User: The target is an ABM domain-containing protein from Actinomycetota.

Target sequence: MIVVAKPALLAKLTAKDGQRDALLSVIADLGMRNVSGETGTEVYVAHKDQNDENVVWFYEMYSDNDALAAHGGSDAMKDFGRATGDYMSSRAELIFLEPVCAKGLEL

Starting antibody Fv, numbered sequentially along each chain: VH: QVQLVQSGAEVKKPGASVKVSCKASGYNFATSELHWVRQAPGQGLEWMGWIIPIIGMTNYAQKVQGRVTMTADTSTSTAYMDLRSLRSDDTAVYYCARLDNNSKDTVWGQGTTVTVSS VL: DIVMTQTPLSLSVTPGQPASISCKSSQSFEHSYGGKFLYWYLQKPGQPPQLLIYEVSNRASGVPDRFSGSGSGTDFTLKISRVEAEDVGIYYCMQSPQYPFTFGQGTKVEIK

Folding the sequences together gives this model.
């Protein structure tokens, strides 16, 4: 029996000093609007890092690789990149994951 | 068993373009960064950029920004580096490589010699 | 850009003698997760580079224990306890977490 895992990732976004709340405002508004119609974007959660005041963590999970590619390559994500870029000190760092087990999510 | 196999040598004139291919096997090509590094004759290594194949995300070195396009085809596990407006100082061996934080699986292609001469 | 400076640029070594290569970065790597983003490569004549040392001090698979890496902050060292004929080539250090990834100028090791 072959179990096909949904693709997931962590994204680390590092804000410029003093600009994490502004970055989070763009995420809460534009970021969440962009994914609201994406049925293949199953999990999309932004977090504050509790020890580094400049850091936001995303956890993301997609229905399949096509959904991940559609989200990551979309014009909406380019617009999001432009809207968030002025608040960030570097490009997002991505860590691709294979989910193994979960509570609160359907794998 | 991780392998990166590159296309063959190219000779080009200034102002032309070159497209080097890199076929990957033995690892998860789609979600791993693939890097391009070049080495001019008798010189050291110069990082050119990377691509994450599945989303098409790229990061280019400033020196080649605007002249380079890196692409990937996940169905064939093949990456491409297209360098335009070639100059004589683009003469180099071009390598594709897996250079990310997974250092135990670091692998380099065999290199592709690109010669730019009038 | 982080500039990586290697010294010496060339070594001529009698077989069986030790060798030491220094790599100094223009700034410390900022991230607190151990700062282990320093790598050493060997490029043998006519070959692509091959990994020797990852994360400052870990030998890659198949690398003999005569190779060792050390360092912290901005100062890093590759040591070969006993140079052999097969060790001839150009050694490069590389930093990887900060873009652009940058290499030292290379250190050519030759047998005397």
């Amino acid at each position: 029996m072959i179990v096909v895992a949904k693709p997931a990732l962590l994204a680390k976004l590092t804000a410029k000093d003093g600009q994490r709340d502004a970055l989070l405002s763009v995420i809460a508004d534009l970021g969440m609007r962009n994914v609201s119609g994406e049925t293949g974007t199953e999990v999309y959660v932004a977090h504050k890092d509790q020890n580094d005041e400049n850091v936001v963590w995303f956890y993301e999970m997609y229905s399949d690789n096509d959904a991940l590619a559609a989200h990551g390559g979309s014009d909406a994500m380019k617009d999001f990149g432009r809207a968030t870029g002025d608040y960030m000190s570097s490009r997002a760092e991505l860590i691709f994951l294979e989910p193994v087990c979960a509570k609160g999510l359907e794998l | 068993q991780v392998q990166l196999v590159q296309s063959g040598a190219e000779v080009k004139k200034p102002g032309a373009s070159v497209k080097v291919s890199c076929k990957a096997s033995g690892y998860n090509f789609a979600t791993s960064e693939l890097h391009w590094v070049r080495q001019a004759p008798g010189q050291g290594l110069e990082w050119m950029g990377w691509i994450i194949p599945i989303i098409g995300m790229t990061n280019y070195a400033q020196k080649v920004q605007g002249r380079v396009t890196m692409t990937a085809d996940t169905s064939t596990s093949t990456a491409y580096m297209d360098l335009r407006s070639l100059r004589s100082d683009d003469t180099a061996v071009y390598y594709c490589a897996r250079l990310d934080n997974n250092s135990k699986d670091t692998v380099w292609g065999q290199g592709t010699t690109v010669t730019v001469s009038s | 850009d982080i500039v990586m400076t290697q010294t010496p640029l060339s070594l001529s070594v009698t077989p069986g003698q030790p060798a030491s290569i220094s790599c100094k970065s223009s700034q410390s790597f900022e991230h607190s997760y151990g700062g282990k983003f320093l790598y050493w490569y060997l490029q043998k004549p006519g070959q692509p580079p091959q990994l020797l040392i990852y994360e400052v001090s870990n030998r890659a698979s198949g690398v003999p224990d005569r190779f060792s890496g050390s360092g912290s902050g901005t100062d890093f060292t590759l040591k070969i306890s006993r140079v052999e004929a097969e060790d001839v080539g150009i050694y490069y250090c590389m930093q990887s977490p900060q873009y652009p990834f940058t290499f030292g100028q290379g250190t050519k090791v030759e047998i005397k």

Model: Every structure and change in binding described here is a prediction, with no measurement behind it.

User: What does L:H31->G/L:Y99->D do in the light chain?

Model: The starting antibody has no reliable pose, so neither old residue has contacts to describe. This variant is favored by the calculation and becomes the parent. L:D99, in CDR-L3, forms a salt bridge with target R91, while L:G31, in CDR-L1, makes no lasting contact. The charge pair probably helps anchor the antibody, though removing the histidine may also matter.

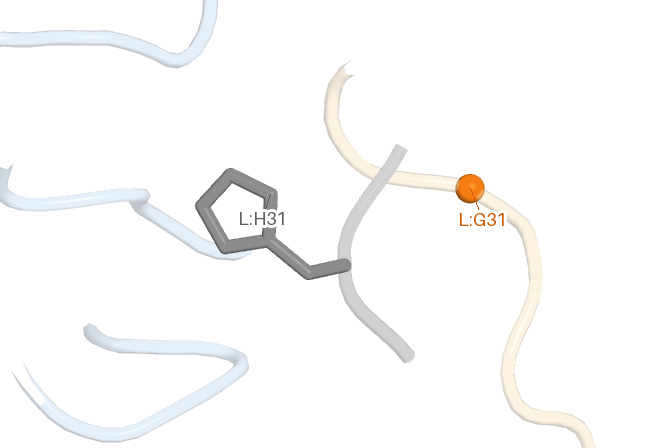
L:H31->G is shown with the old binder laid onto the new pose, old side chain gray and new residue orange, and no target residue (blue in other close-ups) near enough to draw. Here and below, any dashes link polar atoms that lie close in one sampled model; the description keeps to bonds found in a majority of the models.

User: And H:T31->V/H:I54->S, in the heavy chain?

Model: H:T31, in CDR-H1, rests against target F96, and H:I54, in CDR-H2, against target N65, L68 and F96. The pair is expected to hurt badly, so the parent stays. The model can no longer place the antibody with confidence. Small, polar serine plausibly covers the hydrophobic L68 and F96 poorly, but valine's share cannot be separated.

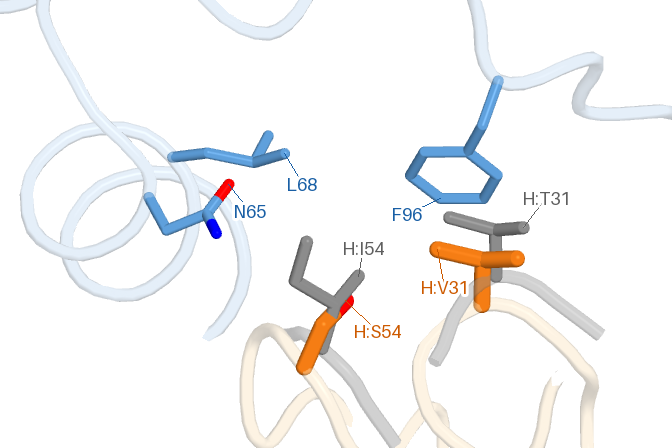
H:I54->S and H:T31->V are shown with target N65, L68 and F96.

User: What about H:I55->M/H:G56->A?

Model: Both lie in CDR-H2, where H:I55 touches target L68 and G72, and H:G56 has no regular partner. The variant far outperforms the parent in silico and replaces it. H:M55 keeps those contacts, reaches target F96 and makes a backbone-to-backbone hydrogen bond with target G73, while H:A56 meets target A69. H:T58 gains hydrogen bonds to target K78, and the backbones of L:P97 and target R91 pair up. Flexible methionine may bridge helix and strand while alanine fills a small gap, but the credit belongs to the pair.

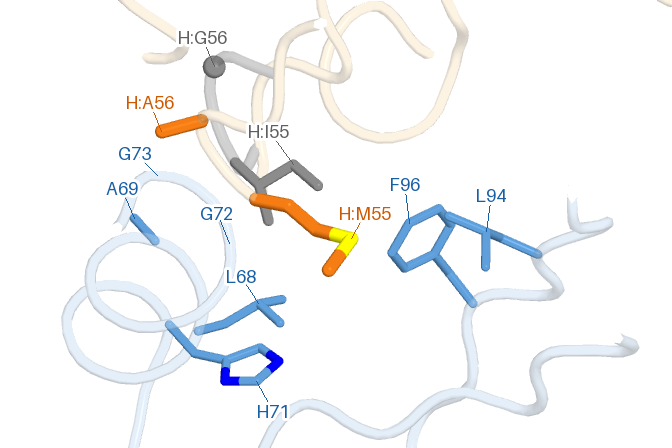
H:I55->M and H:G56->A appear with target L68, A69, H71, G72, G73, L94 and F96.

User: How does H:M55->D/L:S32->Y fare?

Model: H:M55 sits against target L68, G72 and F96, while L:S32, in CDR-L1, grazes target T14 and D52. By the model, this variant is much less likely to bind, and it is dropped. No dependable pose emerges. The cost of burying a charge in a nonpolar patch is a likely cause, though the bulky tyrosine could contribute.

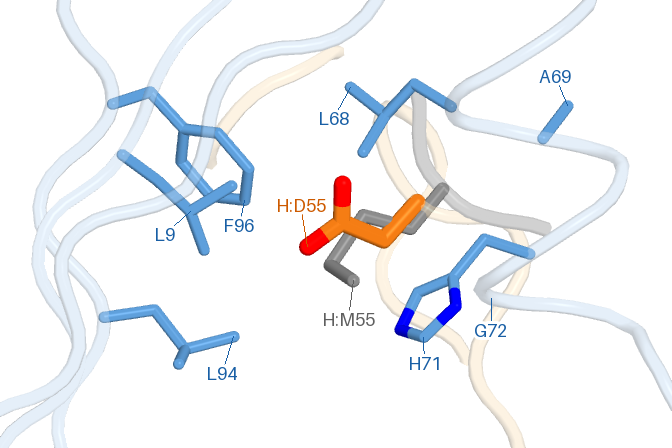
H:M55->D is laid onto the parent's pose, among target residues including L68, G72 and F96.

User: What happens with H:T31->K/H:M57->N?

Model: H:T31 contacts target F96, and H:M57, in CDR-H2, lies over target G72. The calculation disfavors the change, leaving the parent in place. H:K31 still touches F96, and H:N57 stays on G72, adding a hydrogen bond to its backbone. The contacts alone do not explain the decline; perhaps these more polar side chains pay more to shed water.

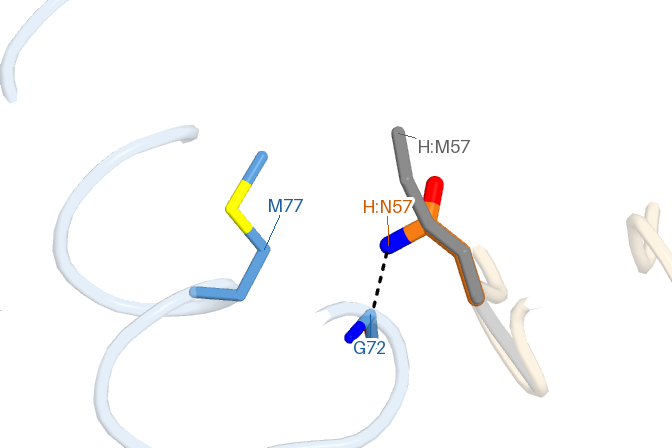
H:M57->N is shown beside target G72 and M77.

User: And H:M55->N/L:D99->Y?

Model: H:M55 covers target L68, G72 and F96, and L:D99 pairs with target R91. This variant underperforms severely in silico and is set aside. H:N55 keeps the backbone bond to target G73 but loses G72, and L:Y99 leans on R91 without a salt bridge. H:I54 also leaves target N65, and H:T58 loses its backbone bond to target K78. Both the nonpolar cover and the charge pairing probably suffer.

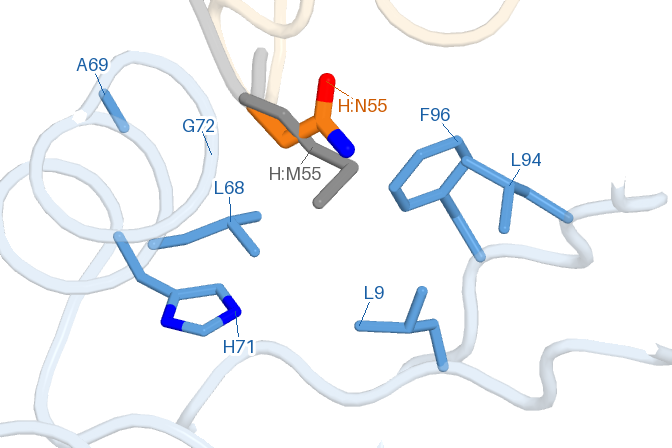
H:M55->N appears among target residues including L68, G72 and F96.

User: What does H:E33->W/L:Y33->W change?

Model: H:E33, in CDR-H1, forms a salt bridge with target R91, and L:Y33, in CDR-L1, brushes target E93. Predicted binding is about the same, so the parent is kept. H:W33 lies against target R91 and L94, L:W33 settles on E93, and the backbones of L:S96 and L:Q98 gain hydrogen bonds to R91. These additions may offset the lost salt bridge.

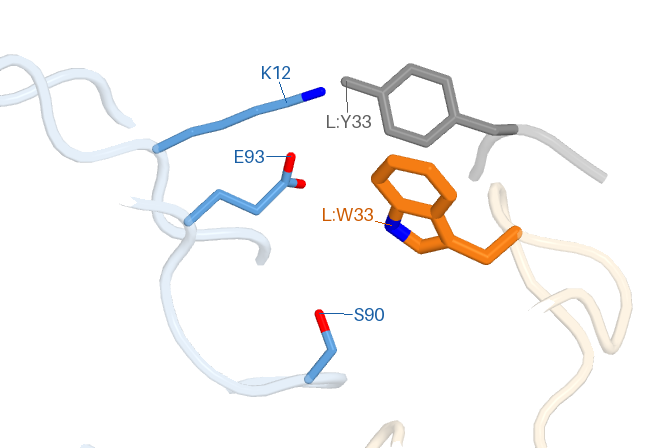
L:Y33->W is shown with target K12, S90 and E93.

User: How about H:M55->I/L:D99->Y?

Model: This restores two starting residues, replacing the methionine on target L68, G72 and F96 and the aspartate paired with target R91. It is strongly disfavored by the calculation and is not kept. The antibody has no trustworthy placement. An earlier parent held a pose with H:I55 and L:D99 together, which suggests that losing the salt bridge matters here.

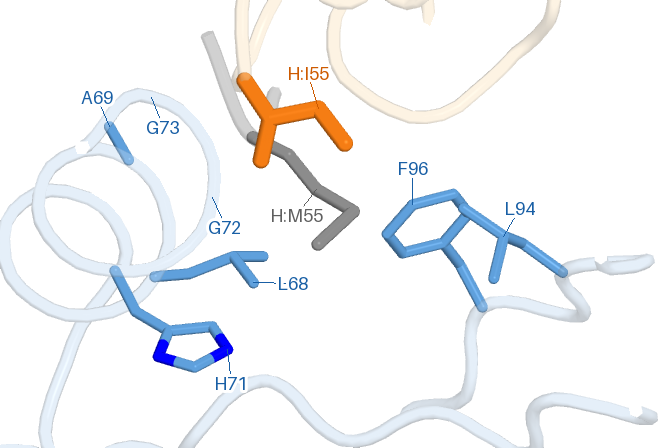
H:M55->I is drawn with target residues including L68, G72, G73 and F96.

User: What comes of H:E33->D/L:Y33->R?

Model: H:E33 pairs with target R91, while L:Y33 only skims target E93. The calculation has no real preference, and the parent stays. The shorter H:D33 keeps the salt bridge, L:R33 remains at the fringe of E93, and L:S32 gains a hydrogen bond to the backbone of target S89. Arginine forms no salt bridge with E93, which may be why its charge brings little.

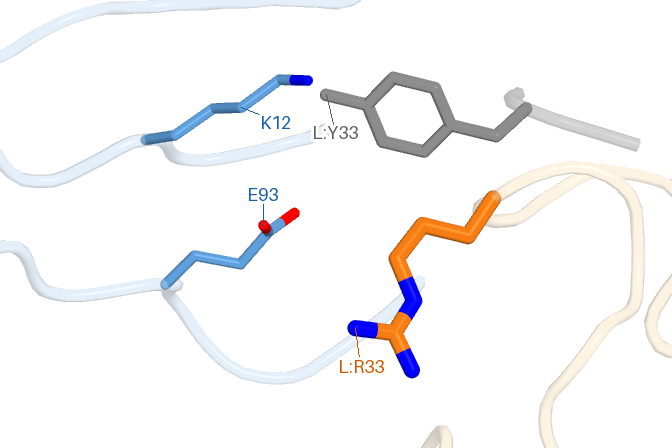
L:Y33->R appears beside target K12 and E93.

User: And H:T31->Y/H:M55->L?

Model: Both old residues touch target F96, and H:M55 also meets target L68 and G72. The mutations are expected to hurt greatly and are dropped. H:L55 retains methionine's contacts, H:Y31 keeps F96 and hydrogen bonds to target N65, and H:W50 reaches target R91. However, H:A56 leaves target A69, H:M57 leaves G72, and H:T58 loses its backbone bond to target K78. Branched leucine or bulky tyrosine may unseat that stretch of CDR-H2.

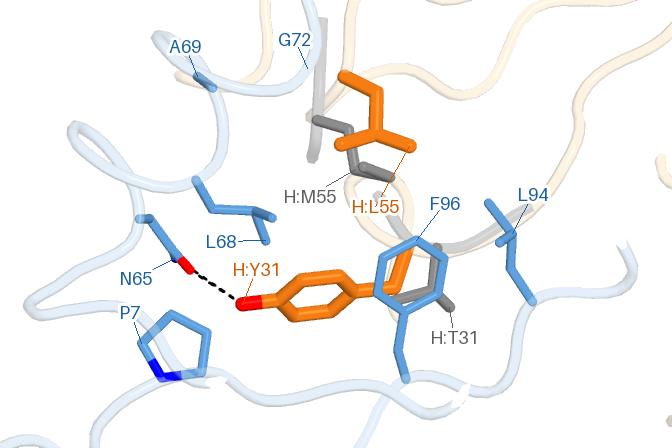
H:M55->L and H:T31->Y are shown with target residues including N65, L68, G72 and F96.

User: What is predicted for H:I54->H/H:M55->S?

Model: Between them, these neighbors cover target N65, L68, G72 and F96. The variant is far less likely to bind, by the model, so the parent stands. It yields no convincing pose. Two polar replacements probably strip the loop of the hydrophobic surface that matches L68 and F96.

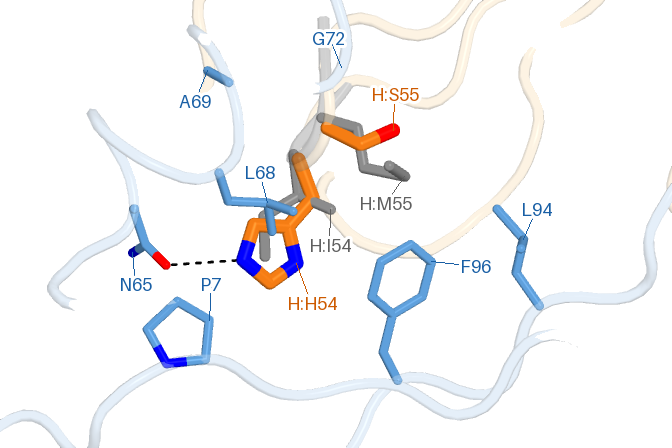
H:M55->S and H:I54->H appear with target residues including N65, L68, G72 and F96.

User: How does H:A56->V/L:Q98->F compare?

Model: H:A56 touches target A69, and L:Q98, in CDR-L3, hydrogen bonds to the backbone of target S89. In silico the variant underperforms, and it is discarded. H:V56 still meets A69, while L:F98 lies against target S89 and S90 without the hydrogen bond. Either that lost bond or valine's branching near the backbone could be responsible.

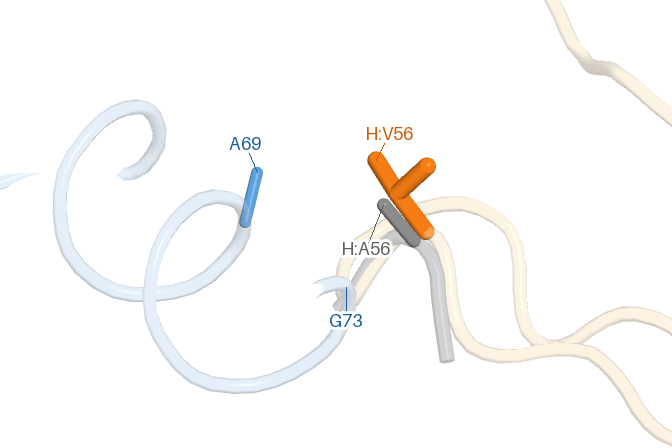
H:A56->V is shown with target A69 and G73.

User: And H:A56->N/L:Q98->T, at the same positions?

Model: The contact with target A69 and the bond to target S89 are again at stake. This variant performs about level with the parent in silico and does not replace it. H:N56 touches target A69 and G73, while L:T98 only grazes target R91. So H:56 seems to have room for more than alanine, and the glutamine's bond is either dispensable or compensated.

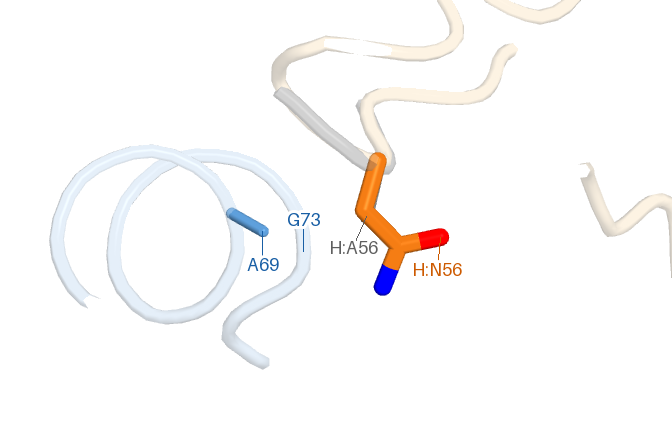
H:A56->N is shown with target A69 and G73.

User: What about H:M55->W/L:F101->P?

Model: H:M55 nestles against target L68, G72 and F96, and L:F101, in CDR-L3, against target R91. The calculation heavily disfavors the pair, so the parent remains. The pose shifts: H:W55 contacts target L9, L68, H71, G72 and L94 and bonds to the L68 backbone, while L:P101 has no stable contact. H:I54, H:M57 and H:N59 find new partners, but the H:E33 salt bridge goes, as do H:A56 on target A69 and H:M57 on G72. Tryptophan may be too large for the original fit, and proline may distort CDR-L3.

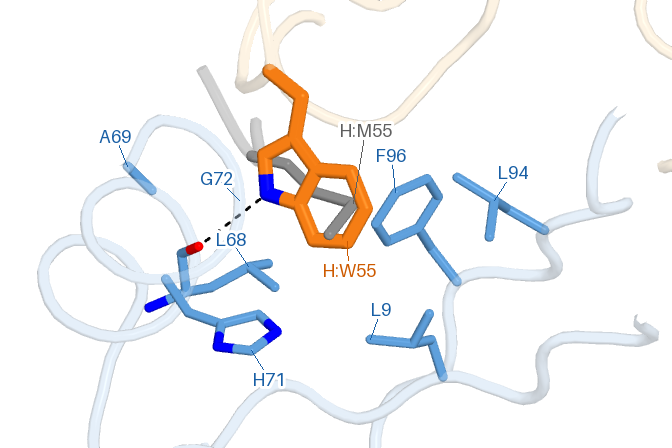
H:M55->W appears with target L9, L68, A69, H71, G72, L94 and F96.

User: What does H:A56->V/L:D99->P do?

Model: H:A56 sits on target A69, and L:D99 forms its salt bridge with target R91. This is expected to hurt a great deal and is not carried forward. H:V56 keeps A69, but L:P99 has no consistent partner. L:S96 gains a backbone bond to R91 and L:Q98 rests on target S89, yet H:M57 leaves target G72 and H:T58 loses its backbone bond to target K78. The other H:V56 variant falls less far, suggesting that replacing aspartate with proline adds much of the damage.

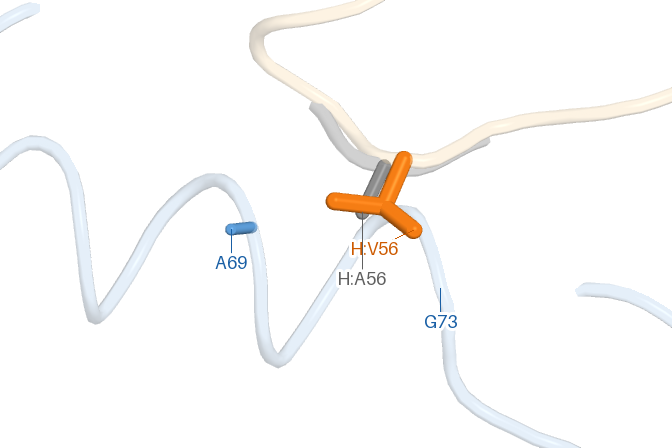
H:A56->V is drawn beside target A69 and G73.

User: And H:N101->Y/L:P97->R?

Model: H:N101, in CDR-H3, hydrogen bonds to target R91, and L:P97, in CDR-L3, pairs with it backbone to backbone. By the model, this variant is more likely to bind, and it becomes the parent. H:Y101 makes no persistent contact, while L:R97 keeps the backbone pairing and adds a hydrogen bond to the backbone of target S89. That bond may account for the gain, although neither mutation is tested alone.

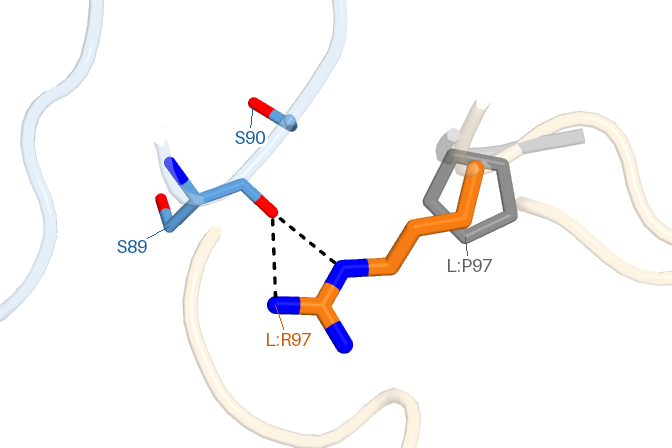
L:P97->R is shown with target S89 and S90.

User: Which design is best overall?

Model: It is this last parent, carrying H:I55->M/H:G56->A/H:N101->Y and L:H31->G/L:P97->R/L:Y99->D. It far outperforms the starting antibody in silico and has a confidently predicted interface.

Final sequence: VH: QVQLVQSGAEVKKPGASVKVSCKASGYNFATSELHWVRQAPGQGLEWMGWIIPIMAMTNYAQKVQGRVTMTADTSTSTAYMDLRSLRSDDTAVYYCARLDYNSKDTVWGQGTTVTVSS VL: DIVMTQTPLSLSVTPGQPASISCKSSQSFEGSYGGKFLYWYLQKPGQPPQLLIYEVSNRASGVPDRFSGSGSGTDFTLKISRVEAEDVGIYYCMQSRQDPFTFGQGTKVEIK

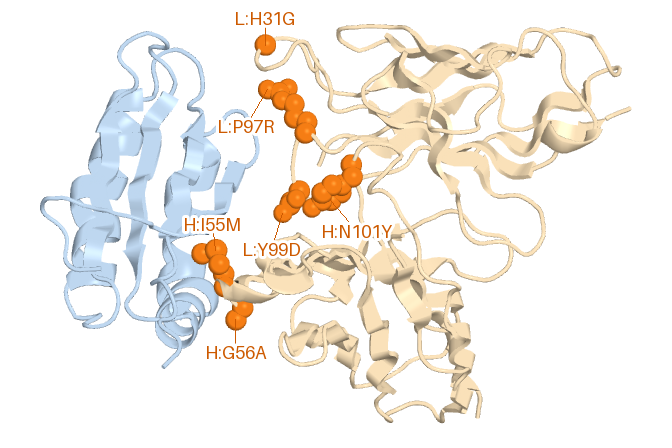
The whole final complex is shown with the target pale blue, the binder pale orange and side chains that differ from the start as orange spheres.

User: What does this target want from a binder?

Model: The predictions favor two anchors. One is nonpolar cover for target L68, A69, G72 and F96, supplied by H:I52, H:I54, flexible H:M55, small H:A56 and H:M57, with H:T31 alongside. Hydrogen bonds from the H:M55 backbone to target G73 and from H:T58 to target K78 support it.

The other surrounds target R91 with the acids H:E33, H:D100 and L:D99, the ring of L:F101 and the backbone of L:R97, a residue that also bonds to target S89. Nearby, L:Y33 hydrogen bonds to target K12 and E93. Position 33 in each chain appears tolerant of change.

The predictions argue against polar residues at H:54, valine at H:56, proline at L:101, and above all losing the acid at L:99 or the methionine at H:55, where even variants with other hydrophobic side chains fare poorly. Because the mutations come in pairs, these single-position preferences are inferences. New contacts also tend not to pay off in the model when they come with a less well seated CDR-H2.